Reshaping a nanobody against an alpha-amylase domain

The target was an alpha-amylase SusG-like C-terminal domain-containing protein from Alkalibacterium sp. 20, and the sequence used may be just one domain of it. The site spanned a helical stretch near its N-terminus, neighbouring strands rich in aromatic and aliphatic side chains, and the loops around them.

Target sequence: MRKEHDILVKGSFKLTLPDDPQIFAYERELDNEKWTVIANLSDTEQARSIHNTAVQALISNYDKKEYDLADLKLKPYEAFVFRNE

The binder was a nanobody of 116 residues, numbered here sequentially along the chain rather than by an antibody scheme.

Starting sequence: EVQLVESGGGLVQAGGSLRLSCAASGSVYNVLFMGWYRQAPGKQRVVVASIDSEGGTNYSNSVKGRFTISRDNAKNTVYLQMNSLKPEDTAVYYCWLLDININLYWGQGTQVTVSS

Computed backbone of the complex, before any changes:
């Protein structure tokens, strides 16, 4: 519980899609654990191919449990967090 | 709930400056990021700048070196100092906020018009 919130705030920061005009994505790393946040900051559906894998959402503002990063589709303002392996 | 109110927009000549403000009110706790988007007529919204809770900043390439994002944590307010403005900076500028629960909030926007 506290660990999830601490890593989102206190961990080292790295933007993972810095040139994307609509998708805001970053990593936080704390105590050898790394989490990634991905957010569609636009008012239109966005599609991206980021990695050849699917991930389990730790948090999703659309309450989705799984995201396919190979065929990632995000509705307007959709955002989620996953734990990196 | 969180409400975001932008201000500071207006008409300015190319080469000029403007400072935008965005005040967040309501249940504003545990903010991860605040930032700015802009939307030019007939185009999709594009990221302009972001600032995290520890003051780390990021900028789109089109504004890097000209725009500066800053925040006042005590007032839950983010600012965008826009220098060396160009006609292509003409857009509605929107403030956004991402909280620790990954809720995303948007303001109503403030118009910036840069005349040649």
């Amino acid at each position: 519980m506290r660990k999830e919130h601490d890593i989102l705030v206190k961990g080292s920061f790295k933007l993972t899609l810095p040139d994307d005009p609509q998708i805001f994505a970053y990593e936080r790393e704390l105590d050898n654990e790394k989490w990634t946040v991905i957010a569609n900051l636009s008012d239109t559906e966005q599609a991206r191919s980021i990695h050849n894998t699917a991930v389990q959402a730790l948090i999703s503002n659309y309450d989705k449990k799984e995201y396919d990063l190979a065929d990632l589709k995000l509705k307007p303002y959709e955002a989620f967090v996953f734990r990196n392996e | 709930e969180v409400q975001l109110v932008e201000s500071g927009g207006g008409l300015v000549q190319a080469g000029g400056s403007l400072r935008l403000s965005c005040a967040a009110s309501g249940s504003v706790y545990n903010v991860l990021f605040m930032g700015w988007y802009r939307q030019a007529p007939g185009k999709q919204r594009v990221v302009v700048a972001s600032i995290d809770s520890e003051g780390g900043t990021n900028y789109s390439n089109s504004v890097k070196g000209r725009f500066t994002i800053s925040r006042d944590n005590a007032k839950n307010t983010v600012y965008l100092q826009m220098n060396s403005l160009k006609p292509e900076d003409t857009a509605v500028y929107y403030c956004w906020l991402l909280d620790i629960n990954i809720n995303l909030y948007w303001g109503q926007g403030t118009q910036v018009t840069v005349s040649s």

All the structures and outcomes were computed, and none was confirmed by experiment. The starting design met the target with its three binding loops, CDR1 to CDR3, and part of its framework. Each trial was made on, and compared with, the best design so far, called the working design.

The first trial changed phenylalanine 33 to isoleucine, isoleucine 102 to proline and leucine 104 to tyrosine, and the prediction was that the binder would bind worse. In CDR1, Phe33 had rested against the target's Phe13, Phe24 and Tyr26. In CDR3, Ile102 had met the target's Val37, Ile59, Ala79 and Val81, and Leu104 its Leu41 and Tyr77. The variant could not be placed reliably, perhaps because so much hydrophobic contact was disturbed at once.

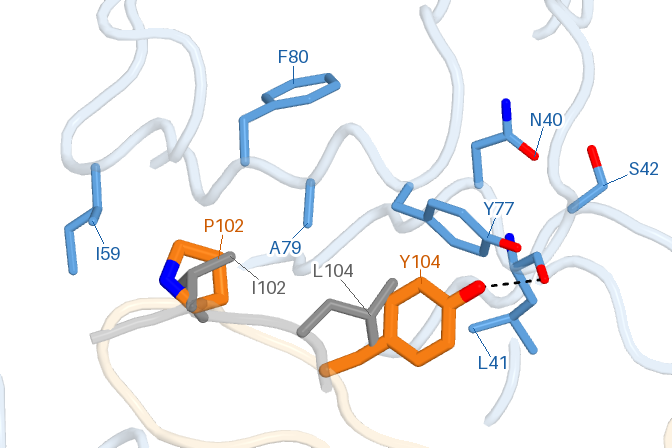
Isoleucine 102 to proline and leucine 104 to tyrosine, with old side chains in gray, new ones in orange and target residues, including Leu41, Ile59 and Tyr77, in blue. Dashes in these pictures mark polar contacts in a single prediction; a bond that most other predictions lack is treated as absent in the text.

The second trial combined glutamate 54 to lysine, isoleucine 100 to leucine and leucine 104 to valine, and came out as likely looser than the working design. Glu54 in CDR2 had only grazed the target's Val9 and Lys10, while Ile100 in CDR3 lay against its His5 and Val9. A lysine might repel Lys10, and a valine might fall short of Leu41 and Tyr77, but no trustworthy complex emerged to support either idea.

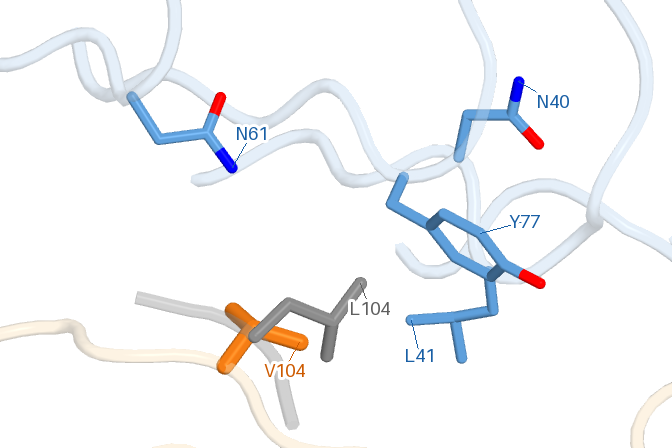
Leucine 104 to valine, laid onto the earlier design's pose, near the target's Leu41 and Tyr77.

With the working design as the baseline, aspartate 52 to tyrosine left predicted affinity about level. This CDR2 aspartate had formed a salt bridge with the target's Arg28, which the tyrosine merely brushed. Framework residue Arg45 picked up a contact with the target's Ser42. The salt bridge from position 52 seemed dispensable here.

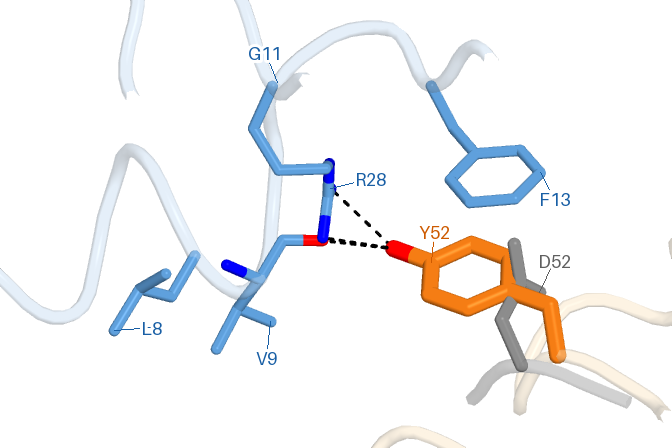
Aspartate 52 to tyrosine, with the target's Val9, Phe13 and Arg28.

When asparagine 58 to histidine, asparagine 101 to threonine and isoleucine 102 to glycine were made together, the binder was expected to bind worse. Asn58 in CDR2 had leaned on the target's Leu15, and Asn101 in CDR3 had skimmed its His5 and Ile59. The variant's position was uncertain. Glycine leaves no side chain to cover the patch around the target's Val37 and Val81, a plausible cost, though not one isolated here.

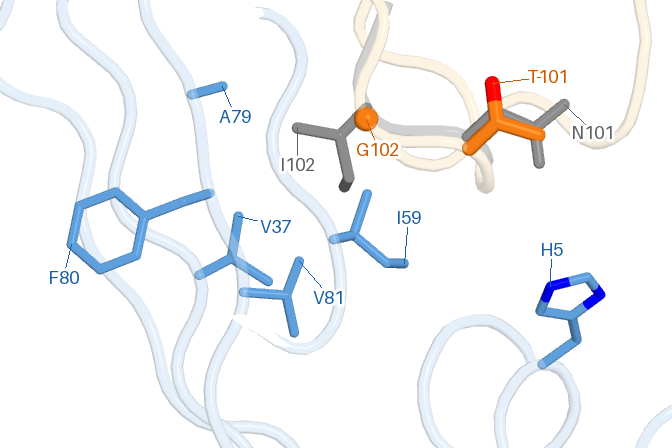
Isoleucine 102 to glycine and asparagine 101 to threonine, near the target's His5, Val37, Ile59 and Val81.

The fifth trial, serine 53 to asparagine, was likely on par with the working design. The CDR2 serine had scarcely reached the target's Val9, whereas the asparagine hydrogen-bonded to that residue's backbone and to the target's Arg28. Meanwhile the binder's Ile100 lost touch with the target's His5. New hydrogen bonds need not pay, since polar groups give up bonds to water to make them.

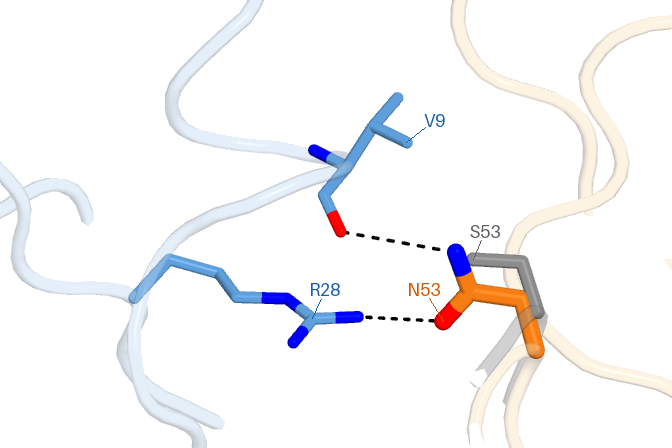
Serine 53 to asparagine, beside the target's Val9 and Arg28.

Against the same baseline, serine 50 to lysine, serine 53 to alanine and isoleucine 100 to leucine together lowered predicted affinity. Ser50 in CDR2 had sat against the target's Phe24, Ser53 near its Val9, and Ile100 on its helix. No dependable arrangement was found for the variant. Burying a charge at position 50 could have been costly, but the three mutations could not be told apart.

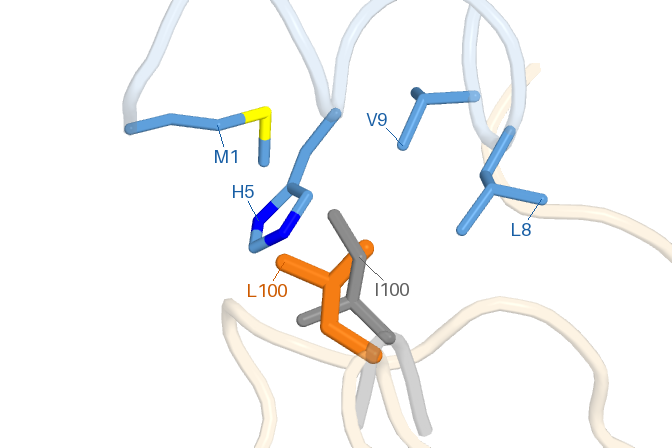
Isoleucine 100 to leucine, near the target's His5, Leu8 and Val9.

With phenylalanine 33 changed to lysine, the binder was predicted to bind worse. The modelled complex became unreliable, and this time a single mutation was responsible. The ring had nestled among the target's Phe13, Phe24 and Tyr26, and a flexible, charged chain was presumably a poor substitute, especially with the target's positive Arg28 nearby.

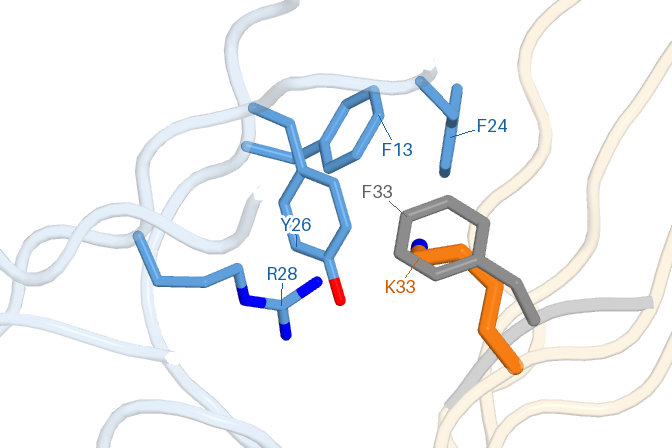
Phenylalanine 33 to lysine, among the target's Phe13, Phe24, Tyr26 and Arg28.

The eighth trial, asparagine 101 to glutamine, gave a binder likely about as tight as the working design. The asparagine had made glancing contact with the target's His5 and Ile59, and the longer amide kept only the latter. The neighbouring Ile100 slipped off the target's Val9. Position 101 appeared to be peripheral with either amide.

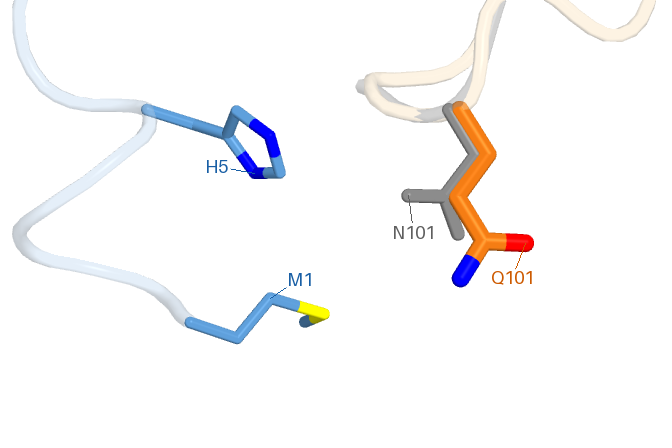
Asparagine 101 to glutamine, near the target's Met1 and His5.

Relative to the working design, serine 50 to isoleucine kept predicted affinity near baseline. Both side chains lay against the target's Phe24. A hydrophobic residue might seem the natural partner for that ring, but the added bulk found nothing new to touch.

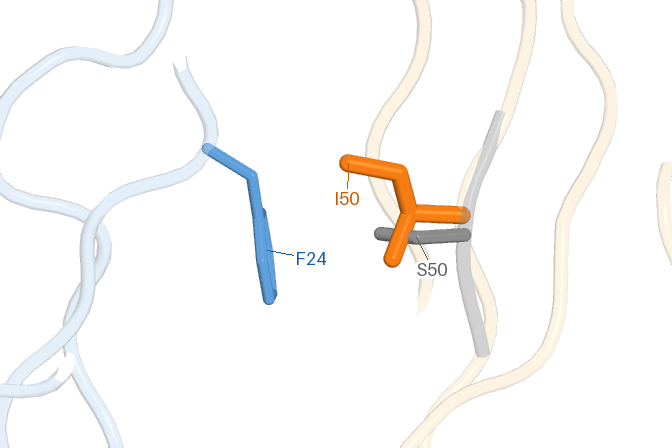
Serine 50 to isoleucine, next to the target's Phe24.

The tenth trial made aspartate 52 to glutamate, glutamate 54 to leucine and leucine 98 to isoleucine, and the binder was expected to bind about equally well. Glu52 kept the salt bridge to the target's Arg28 and also reached its Phe13, while Leu54 settled against its Lys10. In CDR3, position 98 traded faint contacts with the target's Tyr26 and Val37 for a firmer one with Phe24. Framework residue Gln44 lost its hydrogen bond to the target's Gln46. Gains and losses may have cancelled, and the starting sequence remained the working design.

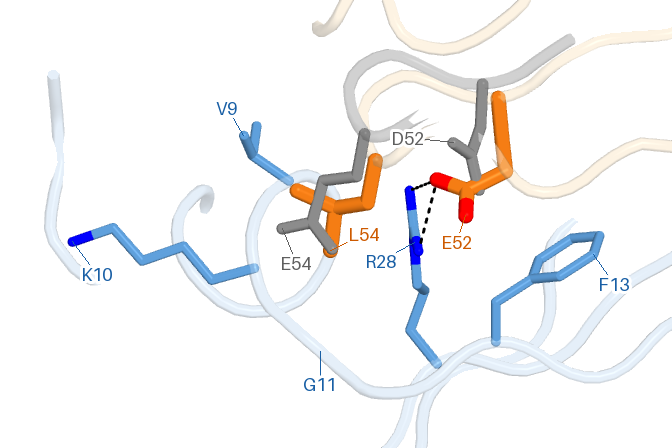
Aspartate 52 to glutamate and glutamate 54 to leucine, with the target's Lys10, Phe13 and Arg28.

The eleventh trial, isoleucine 102 to methionine, was likely far tighter than the working design. Methionine kept the contacts with the target's Val37, Ile59, Ala79 and Val81, added Phe80, and formed a backbone hydrogen bond to its Asn61. Longer and unbranched, it probably followed this hydrophobic surface more closely and let the loop settle. Elsewhere, the binder's Asn58 gained the target's Phe13, and Ile100 let go of Val9. Met102 was carried forward.

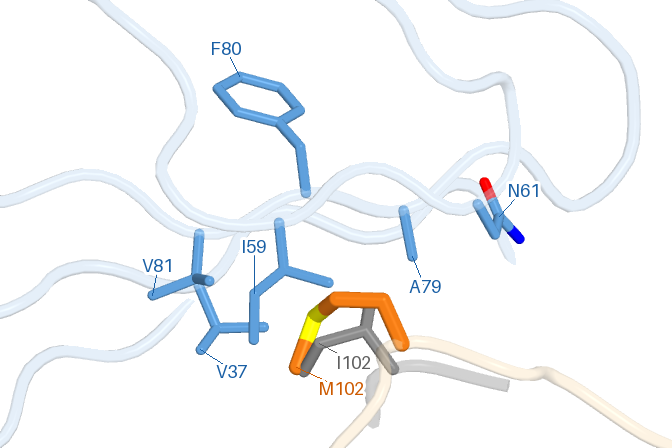
Isoleucine 102 to methionine, with the target's Val37, Ile59, Asn61, Ala79, Phe80 and Val81.

With that new baseline, leucine 98 to isoleucine sharply lowered predicted affinity. The leucine had lightly touched the target's Val37 and Ala79, and the isoleucine grazed Ala39 instead. The binder's Met102 lost the target's Val81, and the hydrogen bond from Gln44 to the target's Gln46 disappeared. Branching close to the backbone may have shifted CDR3. The mutation had been tolerated in the tenth trial, with other partners and before Met102, so its cost probably depended on context.

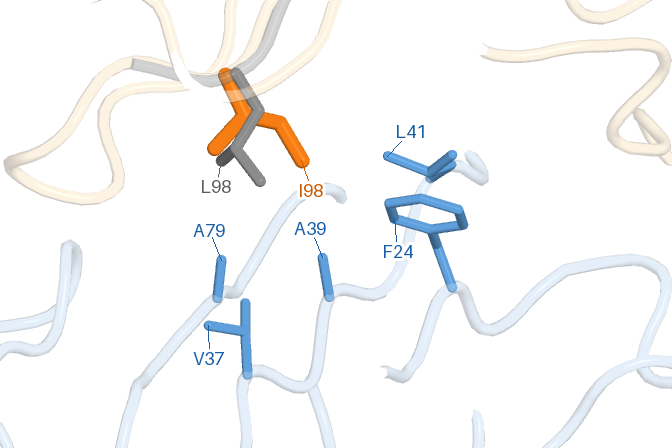
Leucine 98 to isoleucine, near the target's Val37, Ala39 and Ala79.

When phenylalanine 33 to lysine was tried on the Met102 design, the prediction was for much worse binding. Once more the variant had no convincing place on the target. The improved CDR3 apparently could not make up for removing the ring from among the target's Phe13, Phe24 and Tyr26.

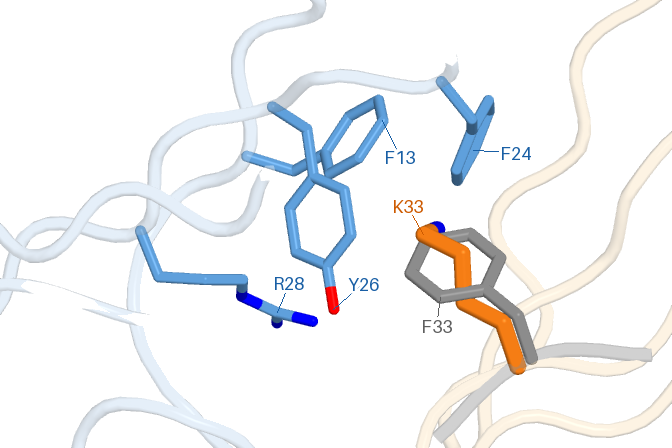
Phenylalanine 33 to lysine, with the target's Phe13, Phe24 and Tyr26.

The fourteenth trial, leucine 32 to glutamate, was likely tighter than the working design. This CDR1 leucine had rested on the target's Leu8. Glutamate preserved that contact and added a salt bridge to the target's Arg28, as the binder's Asp52 lost its own. The binder's Asp52 and Glu54 now met the target's Phe13, which Asn58 left, and Phe33 reached the target's Leu15. Glutamate seemed to suit a spot with both a hydrophobic and a positive neighbour, and it was kept.

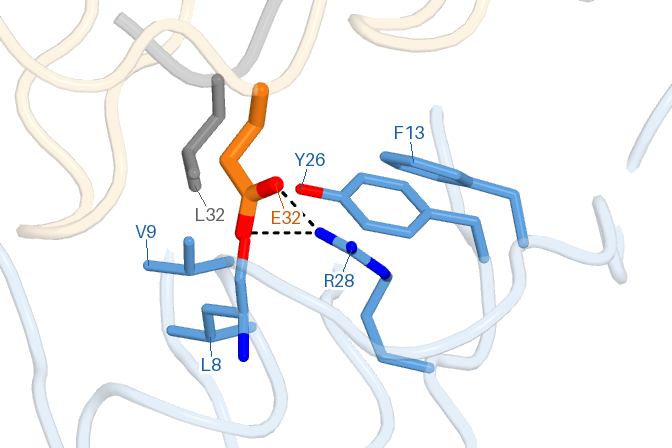
Leucine 32 to glutamate, with the target's Leu8, Tyr26 and Arg28.

Measured against the Glu32 design in the computation, leucine 104 to glutamate greatly lowered predicted affinity. Leucine had covered the target's Leu41 and Tyr77, and the variant could not be positioned with any certainty. Unlike position 32, this spot probably pushed the acid against a hydrophobic surface with no positive partner to offset the cost.

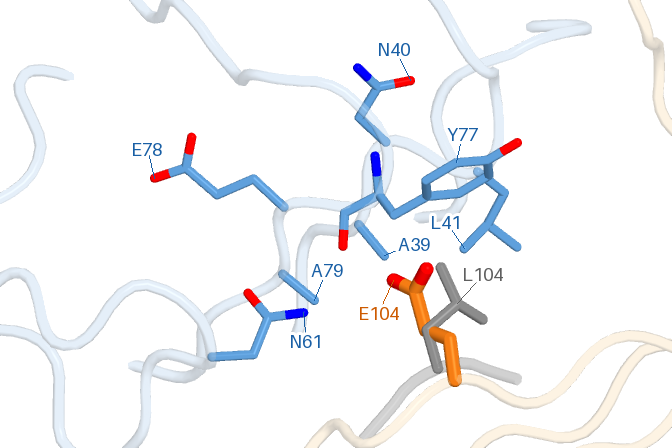
Leucine 104 to glutamate, near the target's Leu41, Tyr77 and Glu78.

With serine 53 to threonine, glutamate 54 to glutamine and glycine 56 to asparagine made together in CDR2, the binder was expected to bind far better. Gln54 left the target's Phe13 to hydrogen-bond with the backbone of Val9 and Gly11 and lie along Lys10. Asn56 met Phe13, where glycine had made no lasting contact, and Thr53 only brushed Val9.

The surroundings shifted too. The binder's Glu32 gained the target's Tyr26, Asp52 regained its salt bridge to Arg28, and Asn58 returned to Phe13. Contacts from Phe33 to the target's Leu15, Asp52 to Phe13 and Leu98 to Tyr26 were lost. The loop seemed to fit the end of the target's helix better, although this trial could not divide the credit. All three mutations entered the working design.

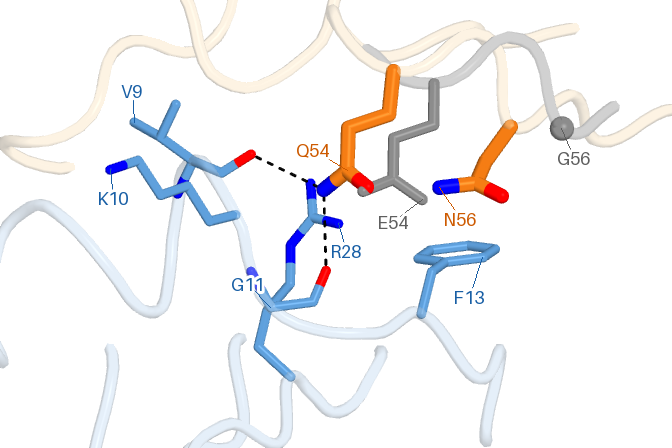
Glutamate 54 to glutamine and glycine 56 to asparagine, with the target's Val9, Lys10, Gly11 and Phe13.

The seventeenth trial, isoleucine 100 to leucine, was likely a match for the working design. Leucine retained the target's His5 and Leu8 and added Val9, to no clear benefit, so isoleucine stayed. This hinted that the same mutation had not driven the losses in the second and sixth trials, though the background had since changed.

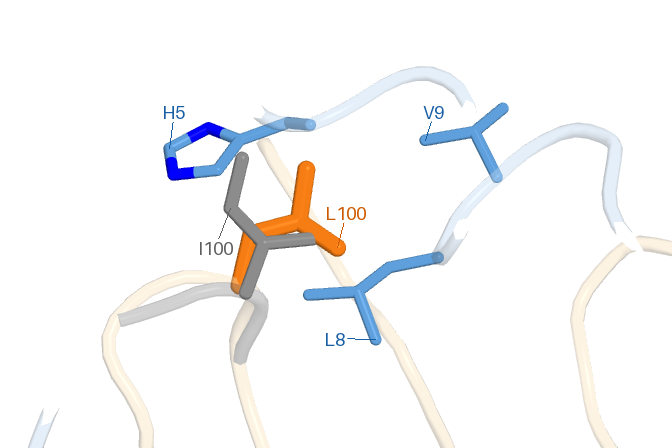
Isoleucine 100 to leucine, against the target's His5, Leu8 and Val9.

Compared with the working design, glutamine 54 back to glutamate lowered predicted affinity. The hydrogen bonds to the target's Val9 and Gly11 backbone vanished along with the Lys10 contact, leaving only a light touch on Val9. Glutamine's amide can donate hydrogen bonds to backbone carbonyls, which a charged carboxylate cannot. The reversal suggested that Gln54 supplied at least part of the CDR2 gain, and it stayed.

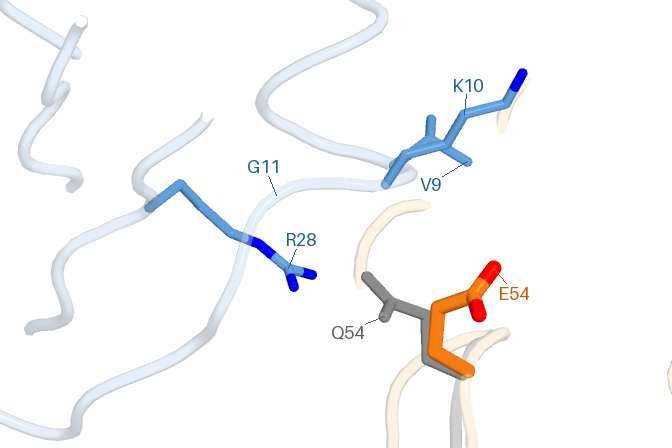
Glutamine 54 to glutamate, near the target's Val9, Lys10 and Gly11.

When glutamate 32 was returned to leucine, the binder was predicted to bind worse. Leucine held on to the target's Leu8 but lost the salt bridge to Arg28 and both the contact and hydrogen bond with Tyr26. The binder's Gln54 also came away from the target's Val9, Lys10 and Gly11, implying that Glu32 helped hold CDR2 in place. The glutamate was retained.

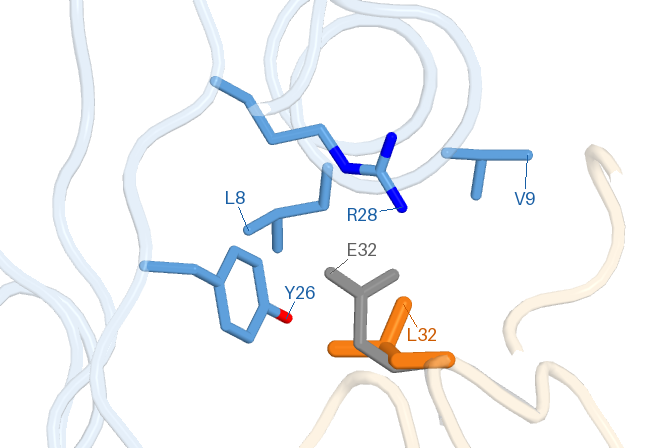
Glutamate 32 to leucine, with the target's Leu8, Tyr26 and Arg28.

The best design overall was the one from the sixteenth trial, carrying Glu32, Thr53, Gln54, Asn56 and Met102. Its interface was modelled with confidence, and it was predicted to bind far better than the starting design.

Final sequence: EVQLVESGGGLVQAGGSLRLSCAASGSVYNVEFMGWYRQAPGKQRVVVASIDTQGNTNYSNSVKGRFTISRDNAKNTVYLQMNSLKPEDTAVYYCWLLDINMNLYWGQGTQVTVSS

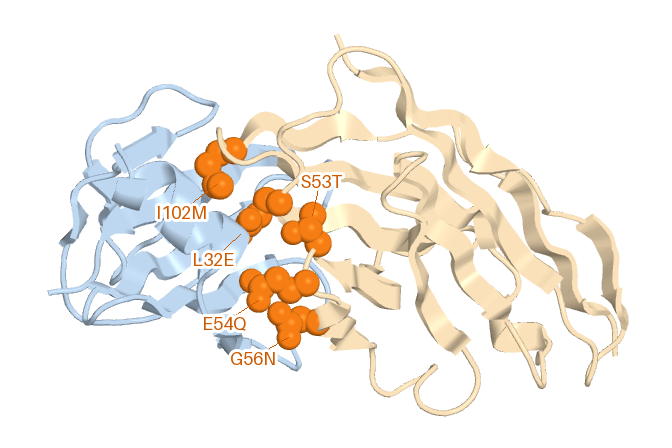
The whole final complex, with the target in pale blue, the binder in pale orange and the side chains that differ from the start as orange spheres.

For this target, the predictions favored hydrophobic anchors with well-placed polar groups beside them. The anchors were an aromatic ring at binder position 33 among the target's Phe13, Phe24 and Tyr26, a flexible methionine at 102 over its Val37, Ile59 and Ala79 to Val81, and leucine at 104 against its Leu41 and Tyr77. The favored polar groups were glutamate at 32, facing the target's Arg28 and Tyr26, and glutamine at 54, bonding to the backbone where its helix ends. Thr53 and Asn56 accompanied that glutamine, but their separate worth was unknown. The binder's Arg45, Val46, Val47, Trp96 and Trp106 held contacts around the target's Pro21, Phe24, Leu41, Asp43 and Tyr77 and were never varied.

Binder positions 50, 52, 53, 100 and 101 each accepted a substitution with little predicted change, even when it added contacts. The predictions argued against lysine at 33, glutamate at 104, a return to leucine at 32 or glutamate at 54, and isoleucine at 98 once Met102 was present. Charge was favored where the target offered a partner for it, and disfavored in place of a hydrophobic anchor.